# Designing a nanobody against a Lactobacillaceae helix-turn-helix protein

The target was a helix-turn-helix domain-containing protein from Lactobacillaceae.

Target sequence: MSDLGNKKIMAENIQRLMDSHGISRRKLATDLGFSYTTLSAWLQGETYPRIDKIEMMANYFGVSKADLVERPHKENKVAETIAAHIDDDTPEEERQQIINFIENLKKARK

Starting nanobody, numbered sequentially along the chain: QVKLEESGGGLVQAGGSLRLSCAASGRGVRPLLMGWFRQTPGKERELVAAIDWIYGETHYADSVKGRFTISRDNAKSTVYLQMNSLKPEDTAVYYCAALVTGPIPLYWGPGTQVTVSS

Predicted starting complex, target first:
């Protein structure tokens, strides 16, 4: 039961991110060096990717590992994901602009 | 480098409609979040609407909710703002903004004027 739920959640999350960016199964496989059959098994909920593959996909889509492994969160999901990408390497002026965008996003309604 | 190109602004009578478009282009661009801000002279830019590429969720300022609809083209890094029931108070320069993957950051378009006459 829990294994099937995890595989299904993972498959749905990968597919959602592919659809969001208009990225085909073949392009994702090519860009990340996955075999097409391995990626197909993940997308069909038949197998579960290892942690290193999850990390590769998270970096590719600019999201956290949690955005792949967990059921979608209800509130502030986008703000939380963007905040995770604000690091010490980001120039101060750009960091402040991103923070302002996030703050405005939090105030906005769905 | 990422480049944002806006289109669709112009002059319209109150009660009318306009549709803004914004396309993000550049090598390997993958947006996380795109949307519009607007600005009138002497005031700060305010968020109008935004949509994300993570969950596809939309966000609106209270002043436009129910009148404006943001959408995106999944195959392209493009967003659209359908502005209905326009009011003179919607008159502003509308700036497209995008947050993309990579070593950052937030990108802004050059802006497009929307003028709503009485």
């Amino acid at each position: 039961m829990s294994d099937l739920g995890n595989k299904k959640i993972m498959a749905e999350n990968i597919q959602r991110l592919m659809d969001s960016h208009g990225i085909s199964r073949r392009k994702l496989a090519t860009d990340l060096g996955f075999s097409y059959t391995t990626l197909s098994a993940w997308l069909q909920g038949e197998t579960y990717p290892r942690i290193d593959k999850i990390e590769m996909m998270a970096n590719y889509f600019g999201v956290s590992k949690a955005d792949l492994v967990e059921r979608p969160h209800k509130e502030n999901k986008v703000a939380e994901t963007i905040a995770a990408h604000i690091d010490d390497d980001t120039p101060e002026e750009e960091r402040q602009q991103i923070i302002n965008f996030i703050e405005n996003l939090k105030k906005a309604r769905k | 480098q990422v480049k944002l190109e806006e289109s669709g602004g112009g002059l319209v009578q109150a009660g009318g409609s306009l549709r803004l478009s914004c396309a993000a282009s550049g090598r390997g661009v993958r947006p996380l979040l795109m949307g519009w801000f607007r600005q009138t002279p002497g005031k700060e830019r305010e968020l109008v609407a935004a949509i994300d590429w993570i969950y596809g969720e939309t966000h609106y300022a209270d002043s436009v909710k129910g009148r404006f609809t943001i959408s995106r083209d999944n195959a392209k890094s493009t967003v659209y703002l359908q502005m209905n029931s326009l009011k003179p108070e919607d008159t502003a320069v509308y700036y497209c903004a995008a947050l993309v993957t990579g070593p950052i950051p937030l990108y802004w378009g050059p802006g497009t004027q929307v003028t709503v006459s009485s």

All structures and binding outcomes here came from prediction, and none was measured.

## Candidate 1

Changing the binder's Trp53 to Ser, Tyr55 to Glu and Glu57 to Tyr in CDR2 lowered predicted affinity. Trp53 had hydrogen-bonded to target Ser20, and Tyr55 to target Asp67. Serine offered less packing surface, and glutamate may have repelled Asp67, but no reliable complex emerged to show this.

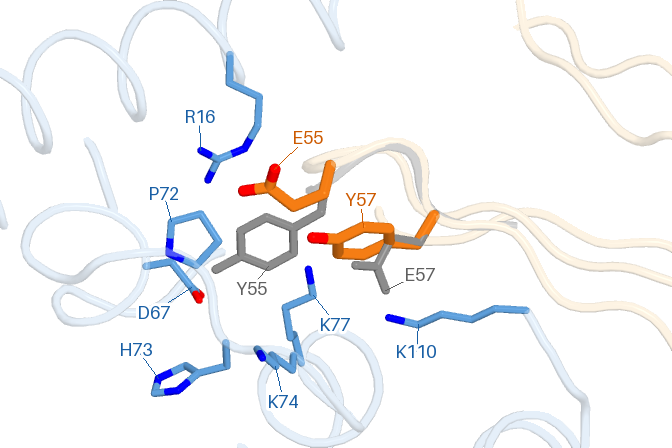
Tyr55 to Glu and Glu57 to Tyr are laid onto the earlier pose, with old side chains gray, new ones orange, and target residues, including Arg16, Asp67 and Lys110, blue. These views use one predicted model apiece and draw its polar contacts as dashes; the text counts only contacts that most of the models share.

## Candidate 2

Leu33 to Val, alone in the binder's CDR1, was disfavored by the calculation. The leucine had rested on a hydrophobic patch formed by target Ile82, Phe101 and Leu105. Valine, shorter and branched nearer the backbone, probably filled that space less well, although its placement was uncertain.

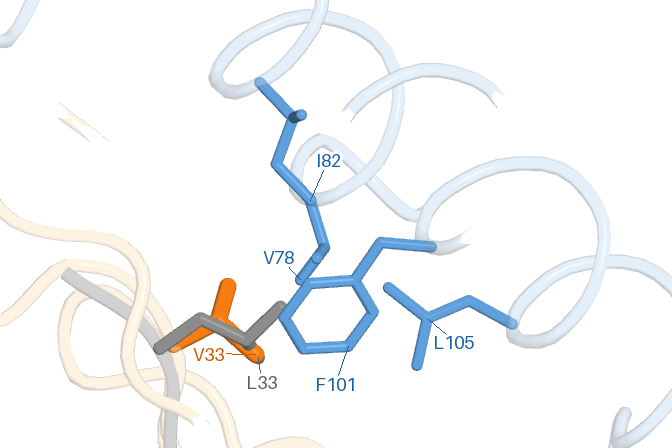
Leu33 to Val is shown with target Ile82, Phe101 and Leu105.

## Candidate 3

Predicted binding was reduced when the binder's Leu33 was changed to Arg. No dependable pose was found. Arginine had ample reach, but burying its charge against the same nonpolar patch would likely have been costly.

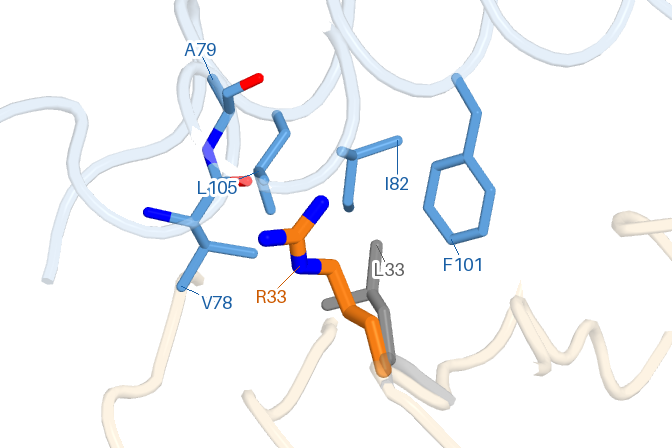
Leu33 to Arg is overlaid on the earlier pose near target Ile82, Phe101 and Leu105.

## Candidate 4

In the binder's CDR3, Ile104 to Pro, Pro105 to Met and Leu106 to Ala together gave lower predicted affinity. Leu106 had lain against target Gln97, Ile98 and Phe101, a surface alanine could hardly cover. Moving the proline may also have reshaped the loop, but the new contacts were unresolved.

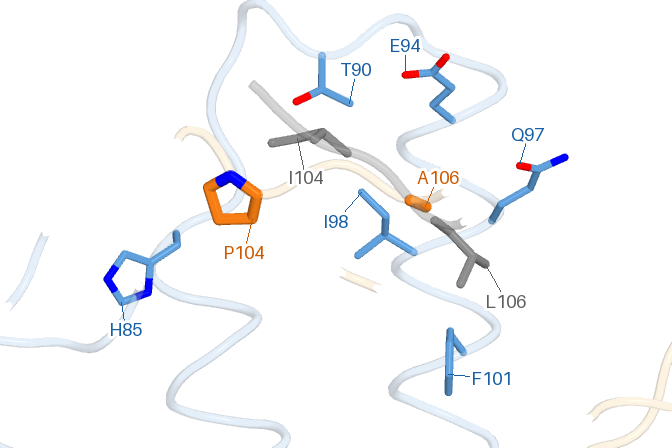
Leu106 to Ala and Ile104 to Pro appear with target His85, Gln97, Ile98 and Phe101.

## Candidate 5

The binder substitutions Leu33 to Trp, Glu57 to Arg and His59 to Phe reduced predicted binding. Leu33 and His59 had both touched target Leu105, while Glu57 had grazed target Lys110. Crowding by tryptophan and repulsion between positive charges were both plausible, with no trustworthy model to decide between them.

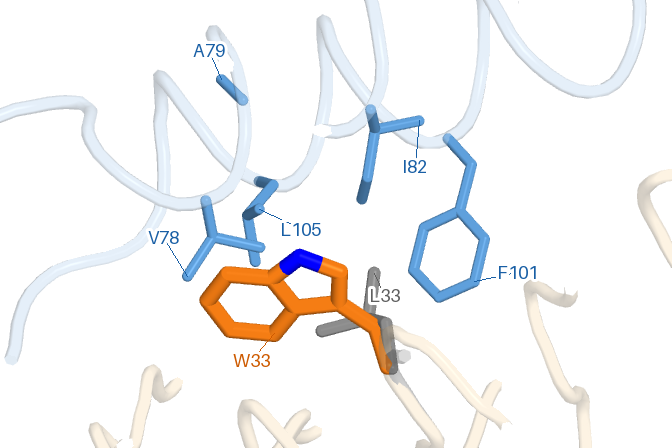
Leu33 to Trp is superimposed on the earlier pose beside target Ile82, Phe101 and Leu105.

## Candidate 6

With Arg30 to Pro, Leu33 to Ile and Ala50 to Asp, the binder was disfavored by the calculation and could not be placed confidently. Proline could not reproduce Arg30's salt bridge to target Asp31 or its hydrogen bond to target Tyr60. Asp50 may also have brought charge too near target Phe101 and Leu105.

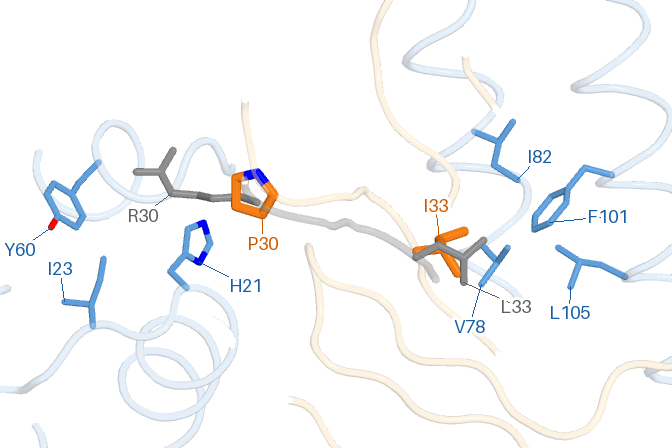
Leu33 to Ile and Arg30 to Pro are shown with target Tyr60, Ile82 and Phe101.

## Candidate 7

Combining Leu33 to Phe, Ile54 to Lys and Ala97 to Phe lowered the binder's predicted affinity. Ile54 had sat against target Val63 and Thr81, an unlikely home for a charge. Leu33 and Ala97 had both met target Phe101, where added rings may have collided, though the geometry remained uncertain.

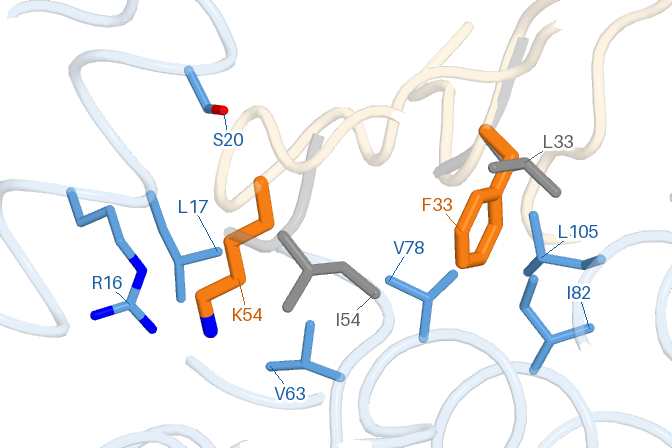
Ile54 to Lys and Leu33 to Phe are laid onto the earlier pose near target Arg16, Val63 and Ile82.

## Candidate 8

Val29 to Leu in the binder's CDR1 reduced predicted binding. Val29 had made no lasting contact with the target, and the variant gave no reliable pose, so the contacts did not explain this result.

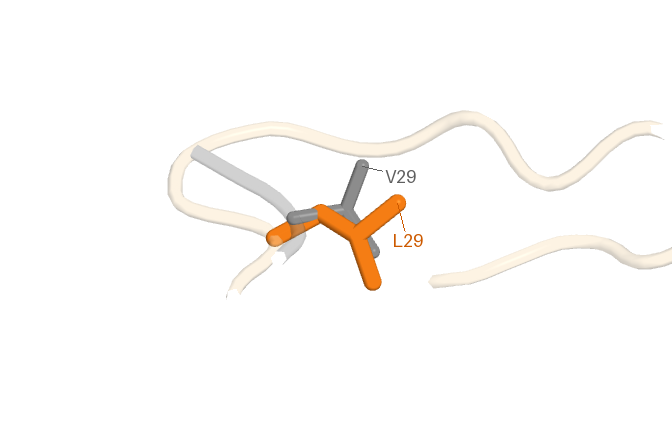
Val29 to Leu is shown with no target residue close enough to draw.

## Candidate 9

A binder carrying Arg30 to Phe, Trp53 to His and Tyr55 to Asp was disfavored by the calculation. Its binding mode was unclear. It had given up the charge that paired with target Asp31, shrunk the ring lying on target Ser20 and His21, and possibly set an acid against target Asp67.

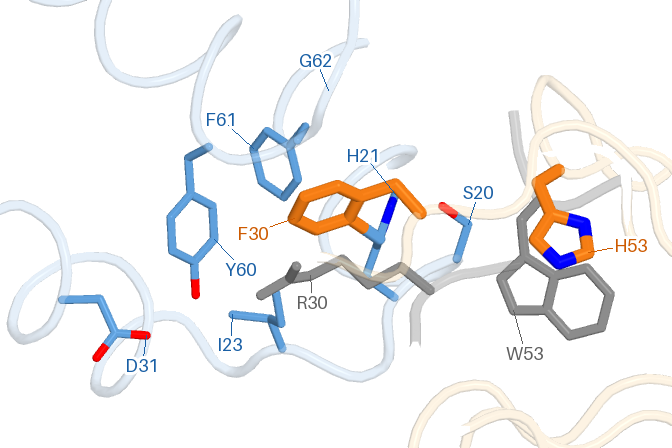
Arg30 to Phe and Trp53 to His appear with target Ser20, His21, Asp31 and Tyr60.

## Candidate 10

After Asp52 to Lys, Ile54 to Phe and Thr58 to His in the binder's CDR2, predicted affinity was lower. Asp52 had touched target Val78, and Ile54 target Val63 and Thr81. Each replacement was larger, which suggested crowding, but no convincing complex was obtained.

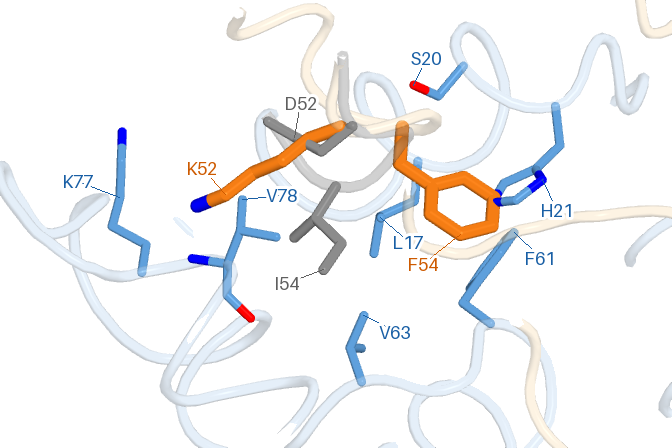
Ile54 to Phe and Asp52 to Lys are overlaid on the earlier pose near target Val63, Lys77 and Val78.

## Candidate 11

Arg30 to Trp, Leu33 to Val and Tyr55 to Ile reduced the nanobody's predicted binding and left its position in doubt. Val33 had already been disfavored alone, and the other new side chains could not keep the salt bridge to target Asp31 or the hydrogen bond to target Asp67.

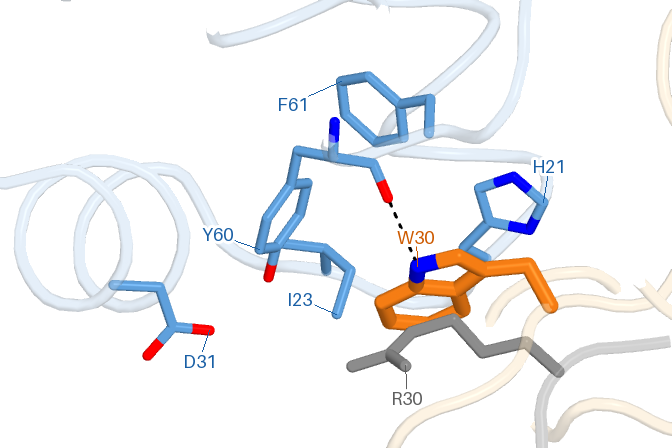
Arg30 to Trp is shown with target His21, Asp31 and Tyr60.

## Candidate 12

Changing binder Arg30 to Gln, Asp52 to Glu and Leu99 to Met lowered predicted affinity, leaving the starting nanobody as the best design so far. The new interface was not reliably defined. Losing Arg30's charge may have mattered, as may disturbing Leu99's fit against target Ile82 and Ile98.

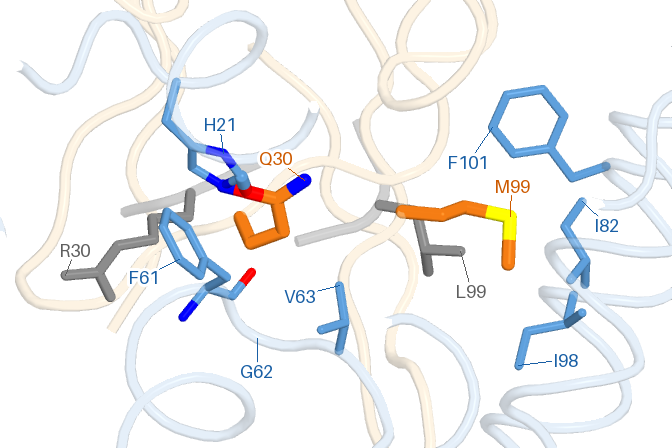
Arg30 to Gln and Leu99 to Met appear with target His21, Ile82 and Ile98.

## Candidate 13

Pro105 to Met in the binder's CDR3 gave much higher predicted affinity. Proline had only brushed target Glu94, whereas methionine packed against it, and binder Ile104 gained contact with target Ile82. A longer side chain and a freer backbone probably helped the loop settle. The same substitution had been present in candidate 4, suggesting that its companions there had outweighed it. This candidate became the best design so far.

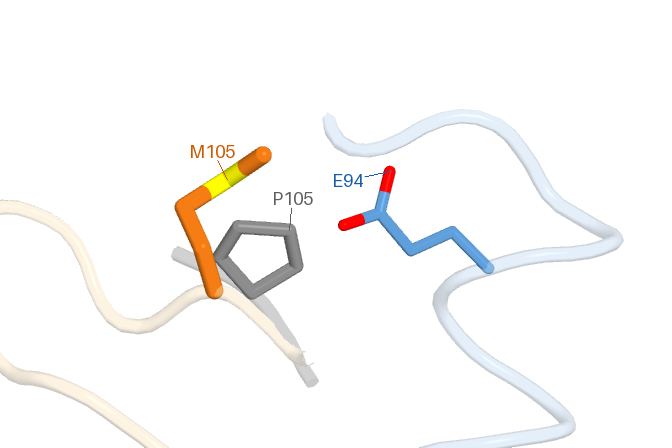
Pro105 to Met is shown beside target Glu94.

## Candidate 14

Added to the Met105 binder, Leu32 to Phe, Ile54 to Pro and Tyr55 to Asn sharply reduced predicted binding. No credible pose remained. Leu32 had sat against target Gly62, and Ile54's backbone had hydrogen-bonded to target Arg16, an arrangement proline could have distorted. Asparagine also lacked the ring that had covered target Arg16, Pro72 and Val78.

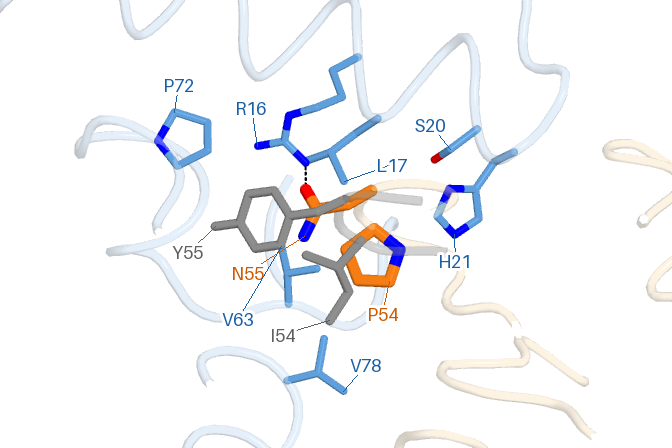
Ile54 to Pro and Tyr55 to Asn appear with target Arg16, Val63, Pro72 and Val78.

## Candidate 15

Arg30 to Tyr, Ile54 to Pro and Glu57 to Asp in the binder were strongly disfavored by the calculation. In the best design so far, Arg30 had contacted target His21 and Tyr60, while Glu57 had no steady partner. Pro54 again accompanied a large loss and an uncertain pose, making it a suspect, though it was never tested alone.

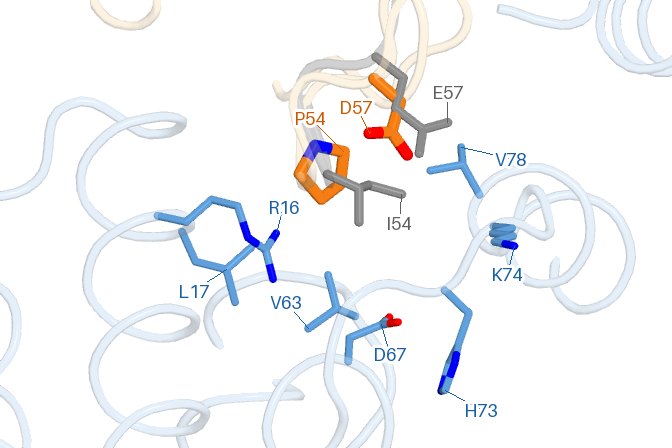
Ile54 to Pro and Glu57 to Asp are shown with target Arg16, Val63 and Lys74.

## Candidate 16

With Thr101 to Trp, Ile104 to Leu and Leu106 to Val in the binder's CDR3, predicted binding was greatly improved. Threonine had merely skimmed the target, but tryptophan hydrogen-bonded to the backbone of target Asn59 and lay against Asn59, Gly62 and His85. Binder Leu104 kept target Ile82 and His85 and also reached Ile86 and Ile98. Binder Val106 gave up target Phe101 but gained a backbone hydrogen bond to target Glu94.

Fuller coverage of the target probably explained the gain, although no single substitution could be credited. All three were carried forward.

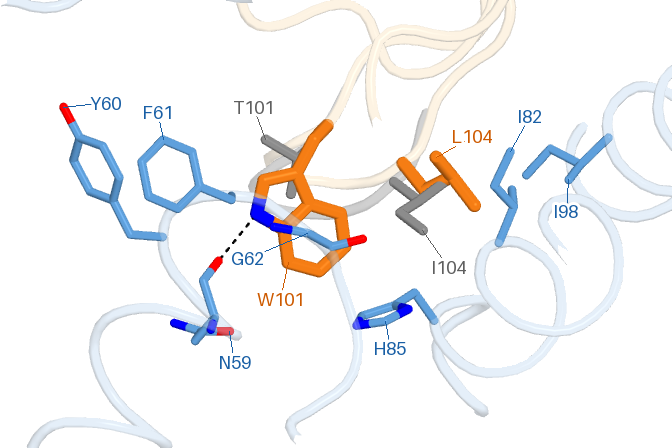
Ile104 to Leu and Thr101 to Trp appear with target Asn59, Gly62, Ile82, His85 and Ile98.

## Candidate 17

Ile54 to Leu, Gly102 to Pro and Met105 to Arg gave the binder higher predicted affinity. Leu54 retained the backbone hydrogen bond to target Arg16 and extended its packing from target Val63 to Val78, Thr81 and Ile82. Arg105 still lay along target Glu94 and added a salt bridge to it. Pro102, like the glycine before it, had no stable target contact, though it may have stiffened the loop. The contributions were not separated, and all three entered the best design so far.

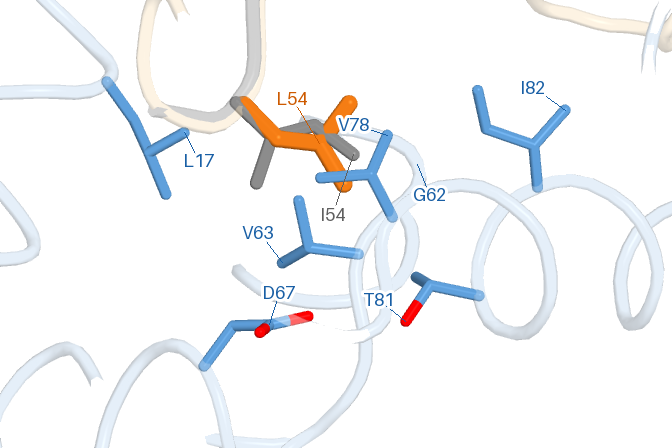
Ile54 to Leu is shown with target Val63, Val78, Thr81 and Ile82.

## Candidate 18

Changing binder Gly35 to Asn, Leu54 to Ile and Leu104 to Tyr made predicted affinity much lower. Ile54 lost the backbone hydrogen bond and lay instead against target Arg16, Leu17 and His21. Tyr104 hydrogen-bonded to the backbone of target Gly62 but left target Ile82, Ile86 and Ile98. Polar Asn35 met target Phe101, which lost its contact with binder Phe37. New contacts elsewhere apparently could not offset the lost hydrophobic packing, and the substitutions were dropped.

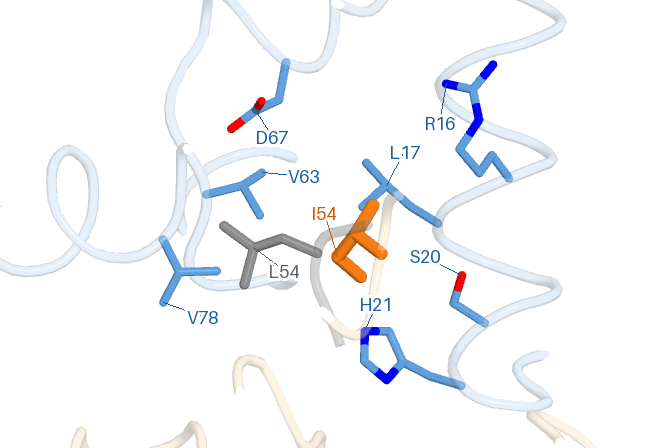
Leu54 to Ile appears with target Arg16, Leu17, His21 and Val63.

## The final design and what the predictions favored

Candidate 17 was the best overall, with a confidently modelled interface and much higher predicted affinity than the starting nanobody. It differed from that start by Ile54 to Leu, Thr101 to Trp, Gly102 to Pro, Ile104 to Leu, Pro105 to Arg and Leu106 to Val.

Final sequence: QVKLEESGGGLVQAGGSLRLSCAASGRGVRPLLMGWFRQTPGKERELVAAIDWLYGETHYADSVKGRFTISRDNAKSTVYLQMNSLKPEDTAVYYCAALVWPPLRVYWGPGTQVTVSS

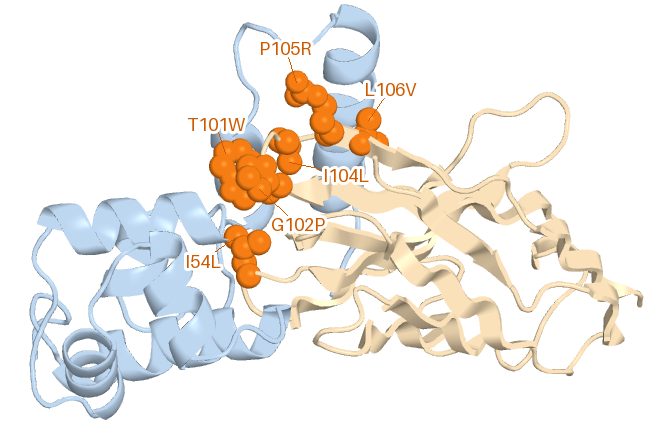
The whole final complex shows the target in pale blue, the binder in pale orange, and side chains that differ from the start as orange spheres.

The predictions favored a binder that covered the target's hydrophobic surface around Ile82, Ile98, Phe101 and Leu105 with well-fitted nonpolar side chains. Binder Leu33, Phe37, Ala97, Leu99, Leu104 and Val106 did this, while Leu54 reached target Val63 and Val78. CDR3 was also favored with a large, hydrogen-bonding aromatic at position 101 and a long side chain at 105 facing target Glu94. Methionine there was the only gain isolated by a single substitution, and arginine added a complementary charge.

Around this core, the favored designs kept binder Arg30 against target Tyr60, and the hydrogen-bonding aromatics Trp53 and Tyr55 against target Ser20 and Asp67, respectively.

The clearest changes to avoid in the binder were a shorter or charged residue at 33, as with valine and arginine, and, for unexplained reasons, leucine at 29. On the weaker evidence of combined substitutions, the predictions also argued against proline at 54, acids at 55, tyrosine at 104, and replacing Arg30 or Trp53.